Nanobody substitutions against a NIPSNAP domain-containing protein

The target was a NIPSNAP domain-containing protein from Alphaproteobacteria, or possibly one domain of it: MIIDHRTYYTKAARTGDFLSLWERMALPYQMKYLEDFIGMFTCDVGDLSQIVHLWRYENQGERERRRTEMYQDPGWLQYIEELKASELLVKMENKILKPVSFSPMQ

The starting nanobody, numbered sequentially along its chain, was: QVQLQESGGGLVQAGGSLRLSCAASGTFSKFDAMGWYRQAPGKEREFVATITKDGDIDYADSVKGRFTISRDNAKNTVYLQMNSLKPEDTAVYYCAVSLLFPPDVAYWGQGTQVTVSS

A model of the two together, with the target as the first chain:
């Protein structure tokens, strides 16, 4: 299995606005198309502009297939357009993680 | 619906050159980033290069100095000039486009085979 470790960086003091937009417009489509939602987290200490978002997949091929399907959905694309117009995000990063042999999650 | 048309792959001897191109068309033709990924047999797909609509470029370390990415925004077309090709560059090369940030690939091409013989 793999984990898609996504980090969103918002403008200062705008994490609540991004979370509200994401919950309303993105969450239904990610739950419809993607595989295993691990969680979404804000920073309580450190860089308060960061939101960490984790998904588990069987492999990178499954991740690519499911995300491609999601991008065919007009509702997802409407979210993308609203997110772009909001200017809430400064950047996004991702890492594709694989477990080491002693990780509880395998 | 977005369509990606790749071309320029083929067979070439080590030290040779190829130029890949990928034209994007469809309802969402305003792409913030376009780029290339590759997949060798039995390996995971890996990043090669991206270019944003504003001209910001990033390359994988393994191709820096040998590959050059460019784009024609008016044609929604991305190019990859591959020079000094090595057998380890042998892979299927996939065009990729993003609607937001480069890591968030929205659409993939079907791929074009590049084979570098020694």
């Amino acid at each position: 299995m793999i984990i898609d470790h996504r980090t969103y960086y918002t403008k200062a003091a705008r994490t609540g606005d991004f979370l509200s937009l994401w919950e309303r417009m993105a969450l239904p489509y990610q739950m419809k198309y993607l595989e295993d939602f691990i969680g979404m987290f804000t920073c309580d200490v450190g860089d308060l502009s960061q939101i960490v978002h984790l998904w588990r997949y069987e492999n990178q091929g499954e991740r690519e297939r499911r995300r491609t399907e999601m991008y065919q959905d007009p509702g997802w694309l409407q979210y993308i357009e609203e997110l772009k117009a909001s200017e809430l995000l400064v950047k996004m990063e991702n890492k594709i993680l694989k477990p080491v042999s002693f990780s509880p999650m395998q | 619906q977005v369509q990606l048309q790749e071309s320029g792959g083929g067979l070439v001897q080590a030290g040779g050159s190829l130029r890949l191109s990928c034209a994007a068309s469809g309802t969402f033709s305003k792409f913030d980033a376009m780029g290339w990924y590759r997949q060798a047999p039995g390996k995971e797909r890996e990043f090669v290069a991206t270019i944003t609509k504003d001209g910001d470029i990033d390359y994988a370390d393994s191709v820096k100095g040998r590959f050059t990415i460019s784009r024609d925004n008016a044609k929604n077309t991305v190019y990859l000039q591959m020079n000094s090709l090595k057998p380890e560059d042998t892979a299927v090369y996939y065009c990729a486009v993003s609607l937001l940030f480069p890591p968030d690939v929205a659409y993939w091409g079907q791929g074009t085979q590049v084979t570098v013989s020694s």

All structures and binding outcomes here were predicted by computer, and none was measured.

1. The first substitution was Tyr107Asn, in the binder's CDR3 loop. The tyrosine lay against target Tyr71 and hydrogen-bonded to its backbone. The variant was expected to be a far weaker binder than the starting design. It could not be placed reliably on the target, perhaps because asparagine was too short to reach that backbone and had no ring to cover Tyr71.

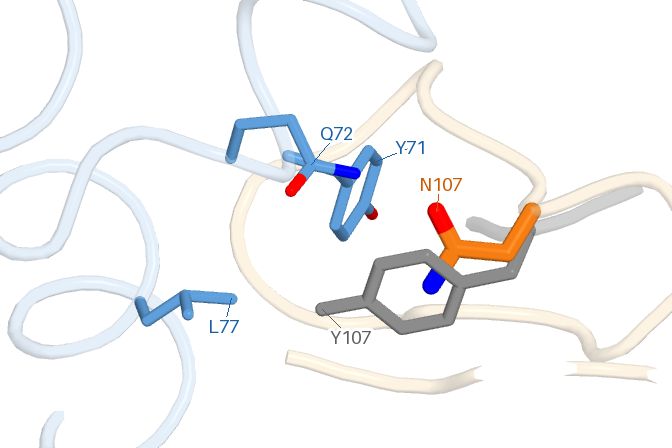
Tyr107Asn laid onto the earlier pose near target Tyr71, Gln72 and Leu77, with the old side chain gray, the new one orange and target residues blue. Only one of the repeated predictions is pictured each time, with dashes for its possible hydrogen bonds; only those that persist from model to model count as bonds in the text.

2. Pro103Asp replaced a CDR3 proline that rested on target Met92. Predicted binding was about the same, so the starting design stayed. The aspartate only grazed target Met92, Glu93 and Asn94, and binder Asp104 lost its hydrogen bond to target Tyr71. The added charge apparently found no useful partner.

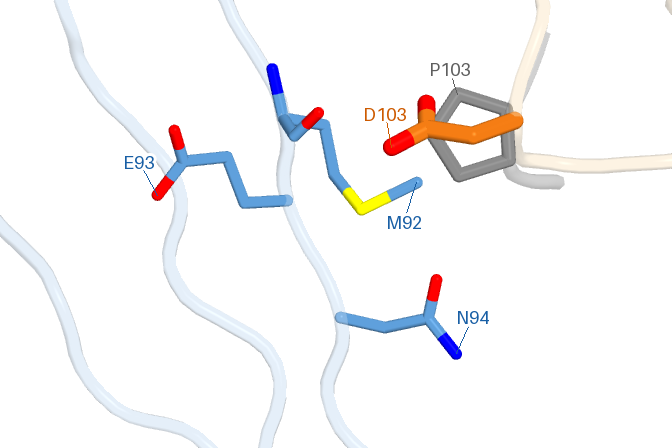
Pro103Asp beside target Met92, Glu93 and Asn94.

3. Pro103Asn exchanged the same proline, with its contact to target Met92, for a neutral amide. This design was expected to be a stronger binder and became the best design so far. Asn103 hydrogen-bonded to the Met92 backbone, and binder Phe28 gained contact with target Glu81, although the bond from binder Asp104 to target Tyr71 was again lost. Unlike aspartate, an asparagine side chain can donate a hydrogen bond, which may have suited this target strand.

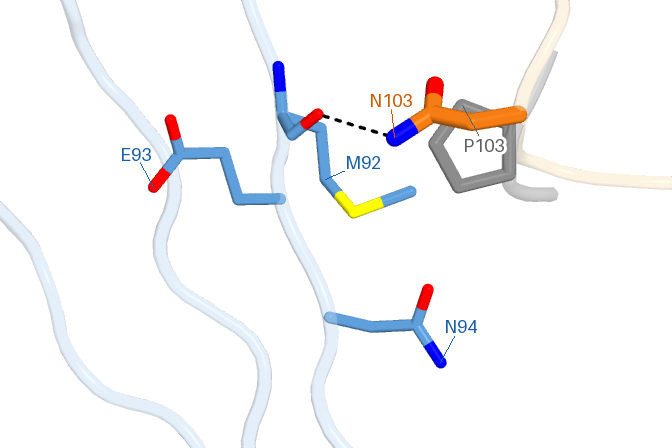
Pro103Asn beside target Met92, Glu93 and Asn94.

4. Ser29Val changed a CDR1 residue with no lasting target contact. The result was expected to bind about as well as the best design so far and was not kept. Valine made no steady contact either. Binder Trp108 gained a hydrogen bond to target Glu64, while binder Phe28 left target Glu81 and binder Asp32 lost its salt bridge to target Lys84. These shifts may have roughly cancelled.

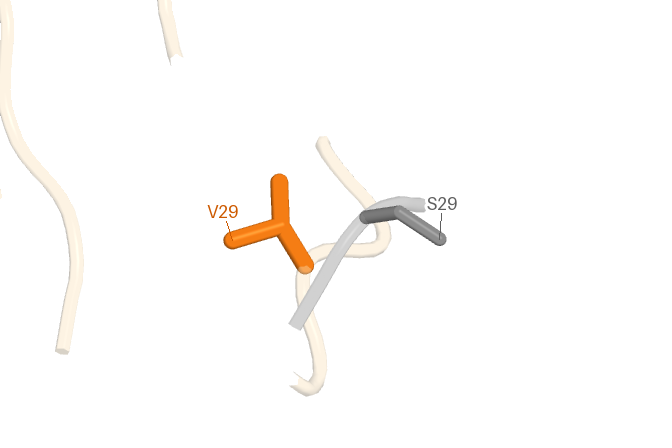
Ser29Val, with no target residue near enough to be drawn.

5. This step combined Asp32Asn in CDR1 with Phe101Tyr in CDR3. Asp32 formed the salt bridge to target Lys84, and Phe101 nestled against target Leu89, Val90, Lys91 and Met92. A weaker binder was expected. Asn32 had no steady partner, Tyr101 lost Val90, and binder Leu99 lost its backbone hydrogen bond to Lys84. New hydrogen bonds from binder Asn103 to target Asn94 and binder Asp104 to target Tyr71 evidently did not compensate. This step alone could not apportion the loss.

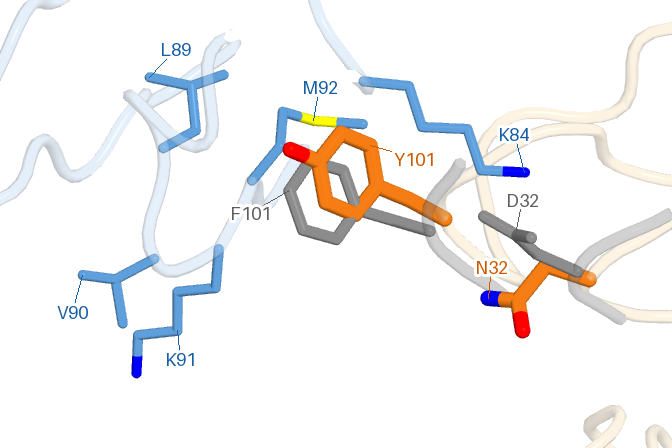
Phe101Tyr and Asp32Asn with target Lys84, Leu89, Val90, Lys91 and Met92.

6. Asp32Asn was next paired with Leu99Ala in CDR3. Both original residues engaged target Lys84, Asp32 by charge and Leu99 by a backbone hydrogen bond, and the leucine also touched target Tyr71 and Ile80. The pair was expected to make a weaker binder. The salt bridge vanished, alanine merely brushed the leucine's partners, and binder Phe28 left target Glu81. Lost hydrophobic bulk was a plausible cause, though neither substitution was isolated.

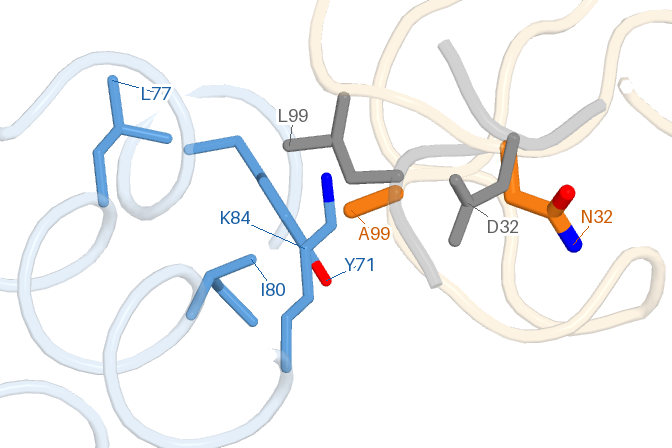
Leu99Ala and Asp32Asn with target Tyr71, Leu77, Ile80 and Lys84.

7. Leu100Ile altered a CDR3 residue that sat against Leu83 and Lys84 on a target helix. Expected binding was essentially unchanged, and leucine stayed. Isoleucine met the same partners, suggesting that this patch accepted either shape. Elsewhere, binder Trp108 gained a hydrogen bond to target Glu64, and binder Asp32 lost its salt bridge.

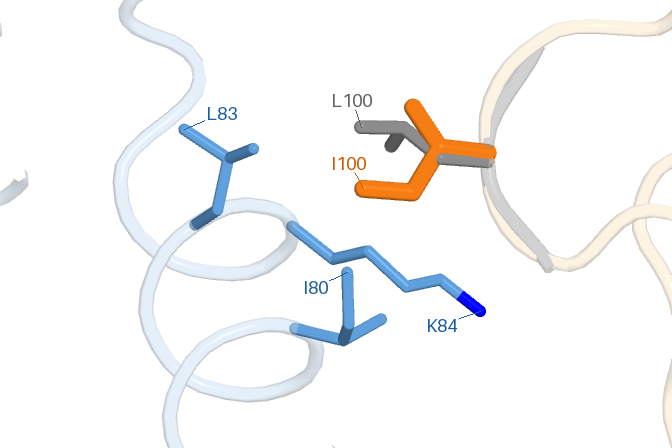
Leu100Ile beside target Ile80, Leu83 and Lys84.

8. Phe101Arg put a positive charge in place of the ring that covered target Leu89 through Met92. The variant was expected to be a much weaker binder. Arginine lay along target Met92, Glu93 and Asn94, hydrogen-bonding to Asn94 but coming close to target Arg6. Binder Leu100 gained contact with Met92, while binder Asn103 and Asp104 lost theirs. Repulsion from Arg6 and loss of the ring's fit probably both contributed.

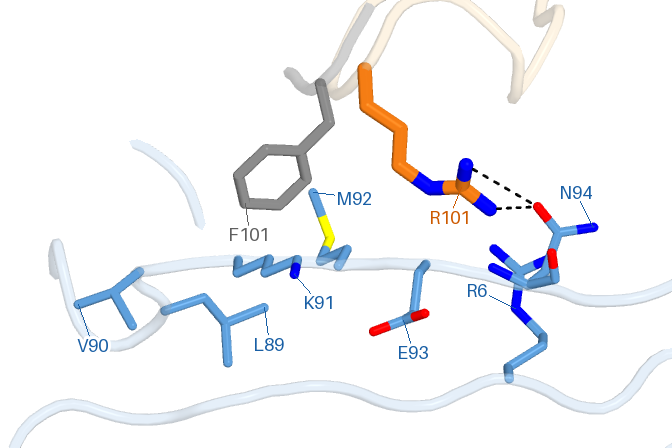
Phe101Arg with target Arg6 and the stretch from Leu89 to Asn94.

9. Phe101Tyr, now alone, added a hydroxyl to that ring on target Leu89 through Met92. The prediction was for a weaker binder. Tyrosine again lost target Val90, and binder Phe28 lost target Glu81. The site seemed to prefer a wholly nonpolar ring, which could explain at least part of step 5.

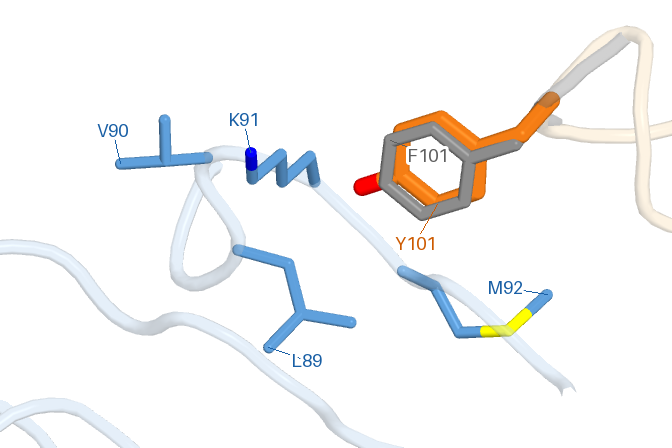
Phe101Tyr beside target Leu89, Val90, Lys91 and Met92.

10. Phe28Thr and Ser29Val came together in CDR1, where Phe28 touched target Glu81 and Ser29 had no steady partner. Expected to be a stronger binder, this variant became the best design so far, with Asn103 retained. Thr28 made no lasting contact, Val29 just reached Glu81, and binder Asp32 lost its salt bridge to target Lys84. These contacts did not explain the gain. Since Ser29Val alone had been neutral, Phe28Thr presumably mattered, by itself or in combination.

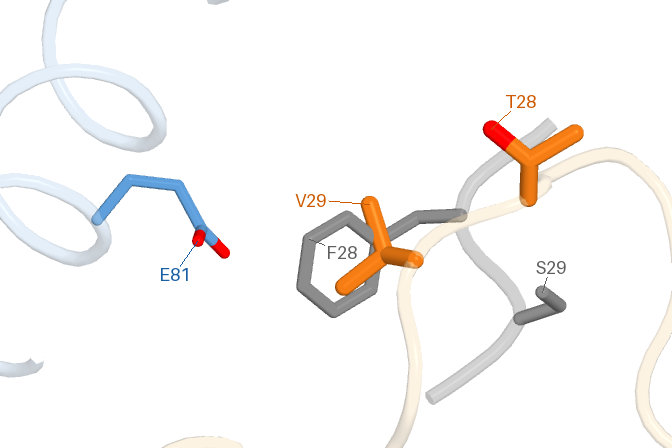
Phe28Thr and Ser29Val near target Glu81.

11. Phe31Ile replaced another CDR1 ring, one without a steady target contact. The design was expected to be a stronger binder, and Ile31 was carried forward with Thr28, Val29 and Asn103. Isoleucine did not engage the target either, but binder Val29 now settled against target Leu77 and Glu81. The benefit may therefore have been indirect, through the shape of the loop.

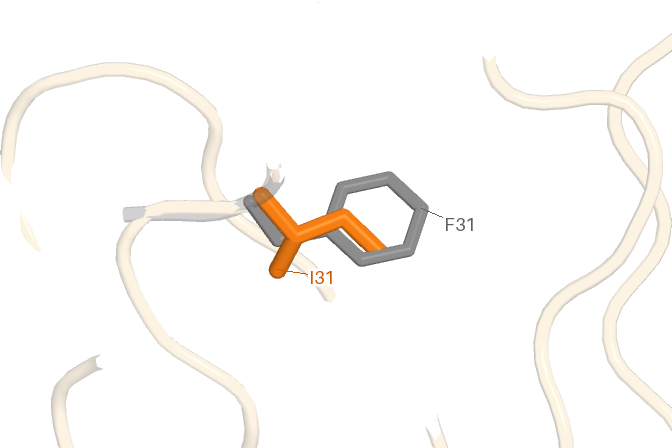
Phe31Ile, with no target residue near enough to be drawn.

12. Leu100Ile was combined with Asp104Leu in CDR3. Leu100 touched target Leu83 and Lys84, while Asp104 formed salt bridges with target Arg6 and Arg67 and leaned on Met92. A far weaker binder was expected. Ile100 kept its partners, but Leu104 retained only Met92. Because Leu100Ile had been neutral in an earlier design, the likely cause was removal of the negative charge that paired with those arginines.

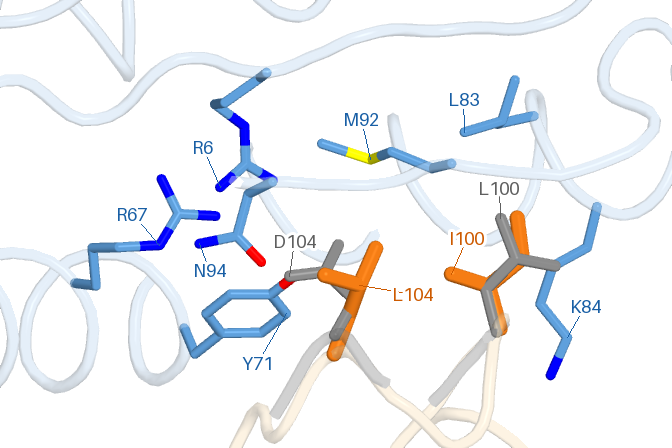
Asp104Leu and Leu100Ile with target Arg6, Arg67, Leu83, Lys84 and Met92.

13. Leu99Ile moved the branch point of a residue that contacted target Tyr71 and Ile80 and made a backbone hydrogen bond to Lys84. This variant was expected to be a weaker binder than the best design so far. All those contacts persisted, so they did not explain the decline. Branching nearer the backbone may have fitted less comfortably.

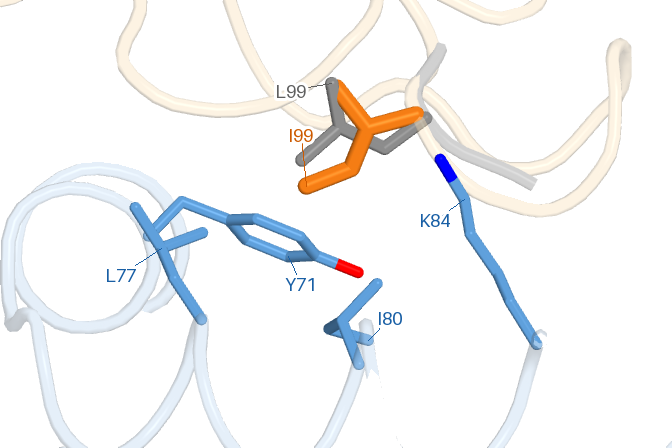
Leu99Ile among target Tyr71, Leu77, Ile80 and Lys84.

14. Leu99Asp placed a carboxylate where the leucine met target Tyr71, Ile80 and Lys84. The expectation was a much weaker binder. No dependable bound arrangement emerged. Burying a charge against the largely nonpolar Tyr71 and Ile80 was probably costly, even with a lysine nearby.

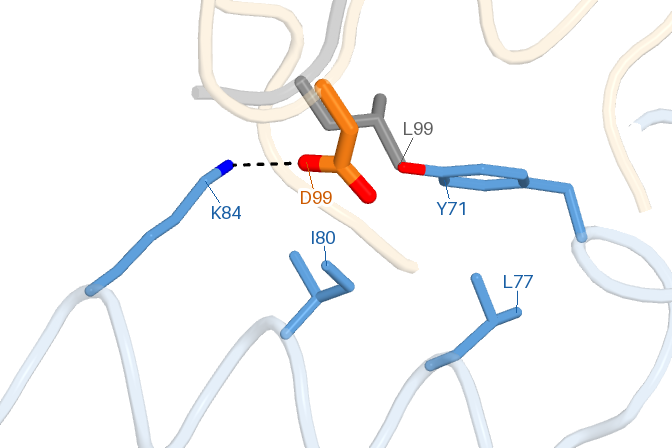
Leu99Asp among target Tyr71, Leu77, Ile80 and Lys84.

15. Asn103Asp and Tyr107Glu made CDR3 more acidic. Asn103 had hydrogen-bonded to the backbone of target Met92, and Tyr107 had both touched and hydrogen-bonded to target Tyr71. Together they were expected to give a far weaker binder, and its position on the target was uncertain. Loss of the ring echoed step 1, and aspartate lacked the amide's hydrogen-bond donor, but the two effects could not be separated.

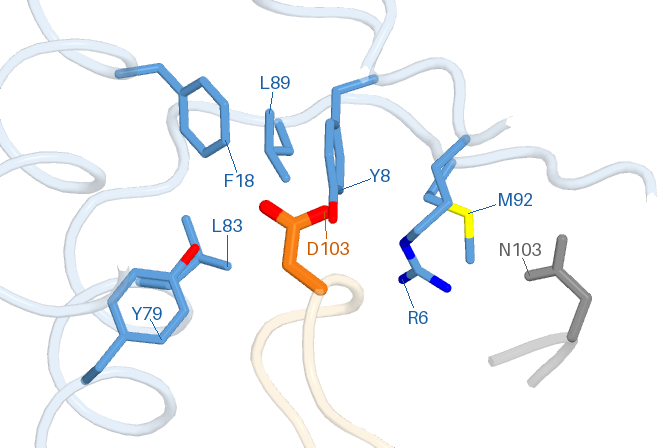
Asn103Asp laid onto the earlier pose, with target residues including Arg6, Tyr8, Leu89 and Met92.

16. Leu99Val shortened the side chain that spanned target Tyr71 and Ile80. This design was expected to be a weaker binder. Valine kept Tyr71 and the backbone hydrogen bond to target Lys84 but no longer reached Ile80. Taken with the alanine, isoleucine and aspartate variants, this suggested that leucine's length, shape and nonpolar character all mattered.

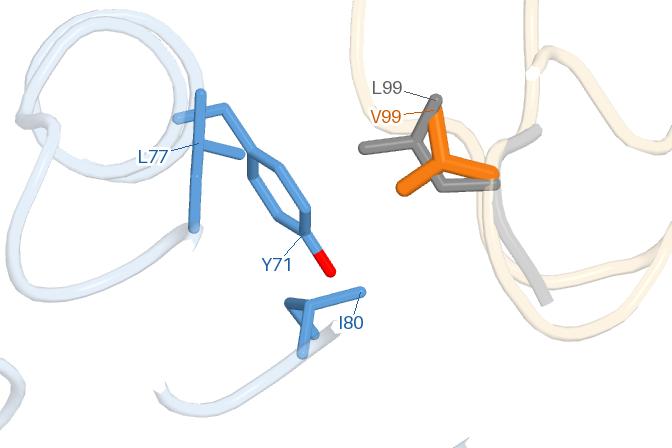
Leu99Val beside target Tyr71, Leu77 and Ile80.

17. Asp104Ile was paired with Tyr107Phe. The aspartate bridged target Arg6 and Arg67 and touched Met92, and the tyrosine held target Tyr71. The outcome was an expected weaker binder. Ile104 kept only Met92, and Phe107 stayed against Tyr71 without the hydrogen bond. Either polar loss could have been responsible, and the contacts did not show why the decline was milder than in step 12.

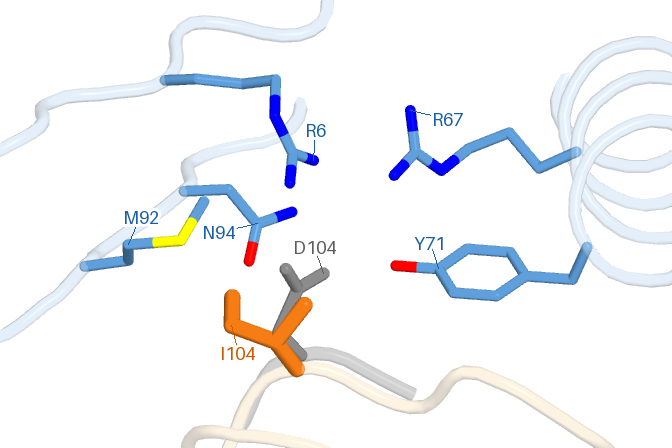
Asp104Ile with target Arg6, Arg67, Tyr71, Met92 and Asn94.

18. Ala106Pro changed a small CDR3 residue tucked against target Tyr71. The variant was expected to be a far weaker binder, and no trustworthy complex was obtained. Proline restricts the backbone and removes its amide hydrogen, so it may have distorted the loop or crowded a closely fitting spot.

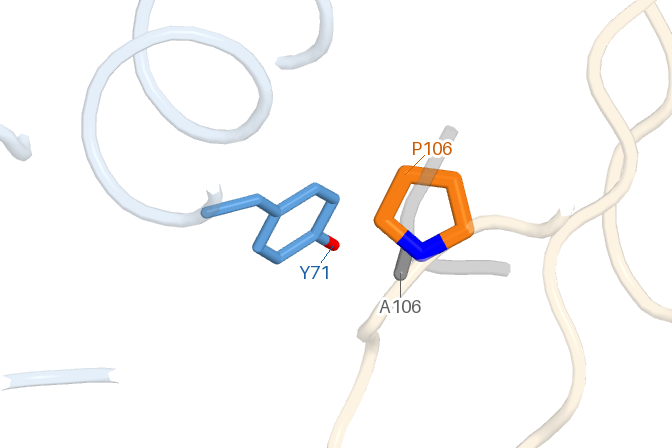
Ala106Pro beside target Tyr71.

19. Asn103Leu and Ala106Leu put leucines where the binder hydrogen-bonded to the backbone of target Met92 and touched target Tyr71. A much weaker binder was expected, with no reliable placement on the target. Leucine's side chain could not supply the hydrogen bond at 103 and may have been too bulky at 106, but neither substitution was tested alone.

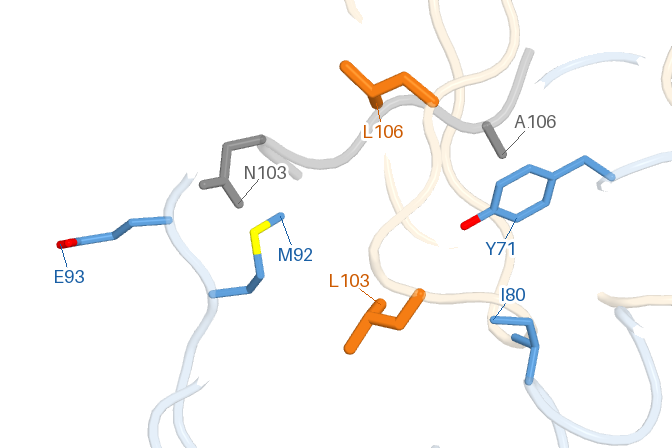
Asn103Leu and Ala106Leu laid onto the earlier pose, with target Tyr71, Ile80, Met92 and Glu93.

The best design overall came from step 11 and carried Phe28Thr, Ser29Val, Phe31Ile and Pro103Asn. It had a confidently predicted interface and was expected to be a far stronger binder than the starting nanobody.

Its sequence was: QVQLQESGGGLVQAGGSLRLSCAASGTTVKIDAMGWYRQAPGKEREFVATITKDGDIDYADSVKGRFTISRDNAKNTVYLQMNSLKPEDTAVYYCAVSLLFPNDVAYWGQGTQVTVSS

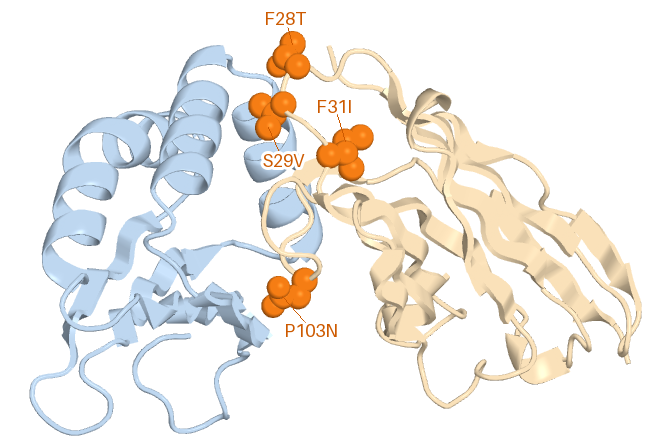
The whole final complex, with the target pale blue, the binder pale orange and the side chains that differ from the start as orange spheres.

The predictions favored an interface carried mainly by CDR3. Against the target's helices, they preferred leucine at binder position 99, spanning target Tyr71 and Ile80, and accepted leucine or isoleucine at 100, on target Leu83 and Lys84. Target Tyr71 was best met by a small alanine at binder position 106 and a tyrosine at 107, which offered both a ring and a hydrogen bond. Along target Leu89 through Met92, the preference was for phenylalanine at binder position 101 and asparagine at 103, bonded to the Met92 backbone. Aspartate at binder position 104 supplied the negative charge for target Arg6 and Arg67.

Around this core, the predictions favored smaller residues over the CDR1 phenylalanines at 28 and 31, with binder Val29 against target Leu77 and Glu81. The salt bridge from binder Asp32 appeared dispensable. The final model also had binder Gln1 and Val2 at target Gln72, a backbone hydrogen bond from binder Lys30 to target Lys84, and a salt bridge from binder Arg45 to target Glu64, though no step tested those positions.

In the binder, the predictions argued against shortening, rebranching or charging Leu99, putting a hydroxyl or positive charge at 101, placing proline at 106, and removing the ring at 107. They also disfavored nonpolar replacements for Asn103 or Asp104 and leucine at 106, although that evidence came only from paired substitutions.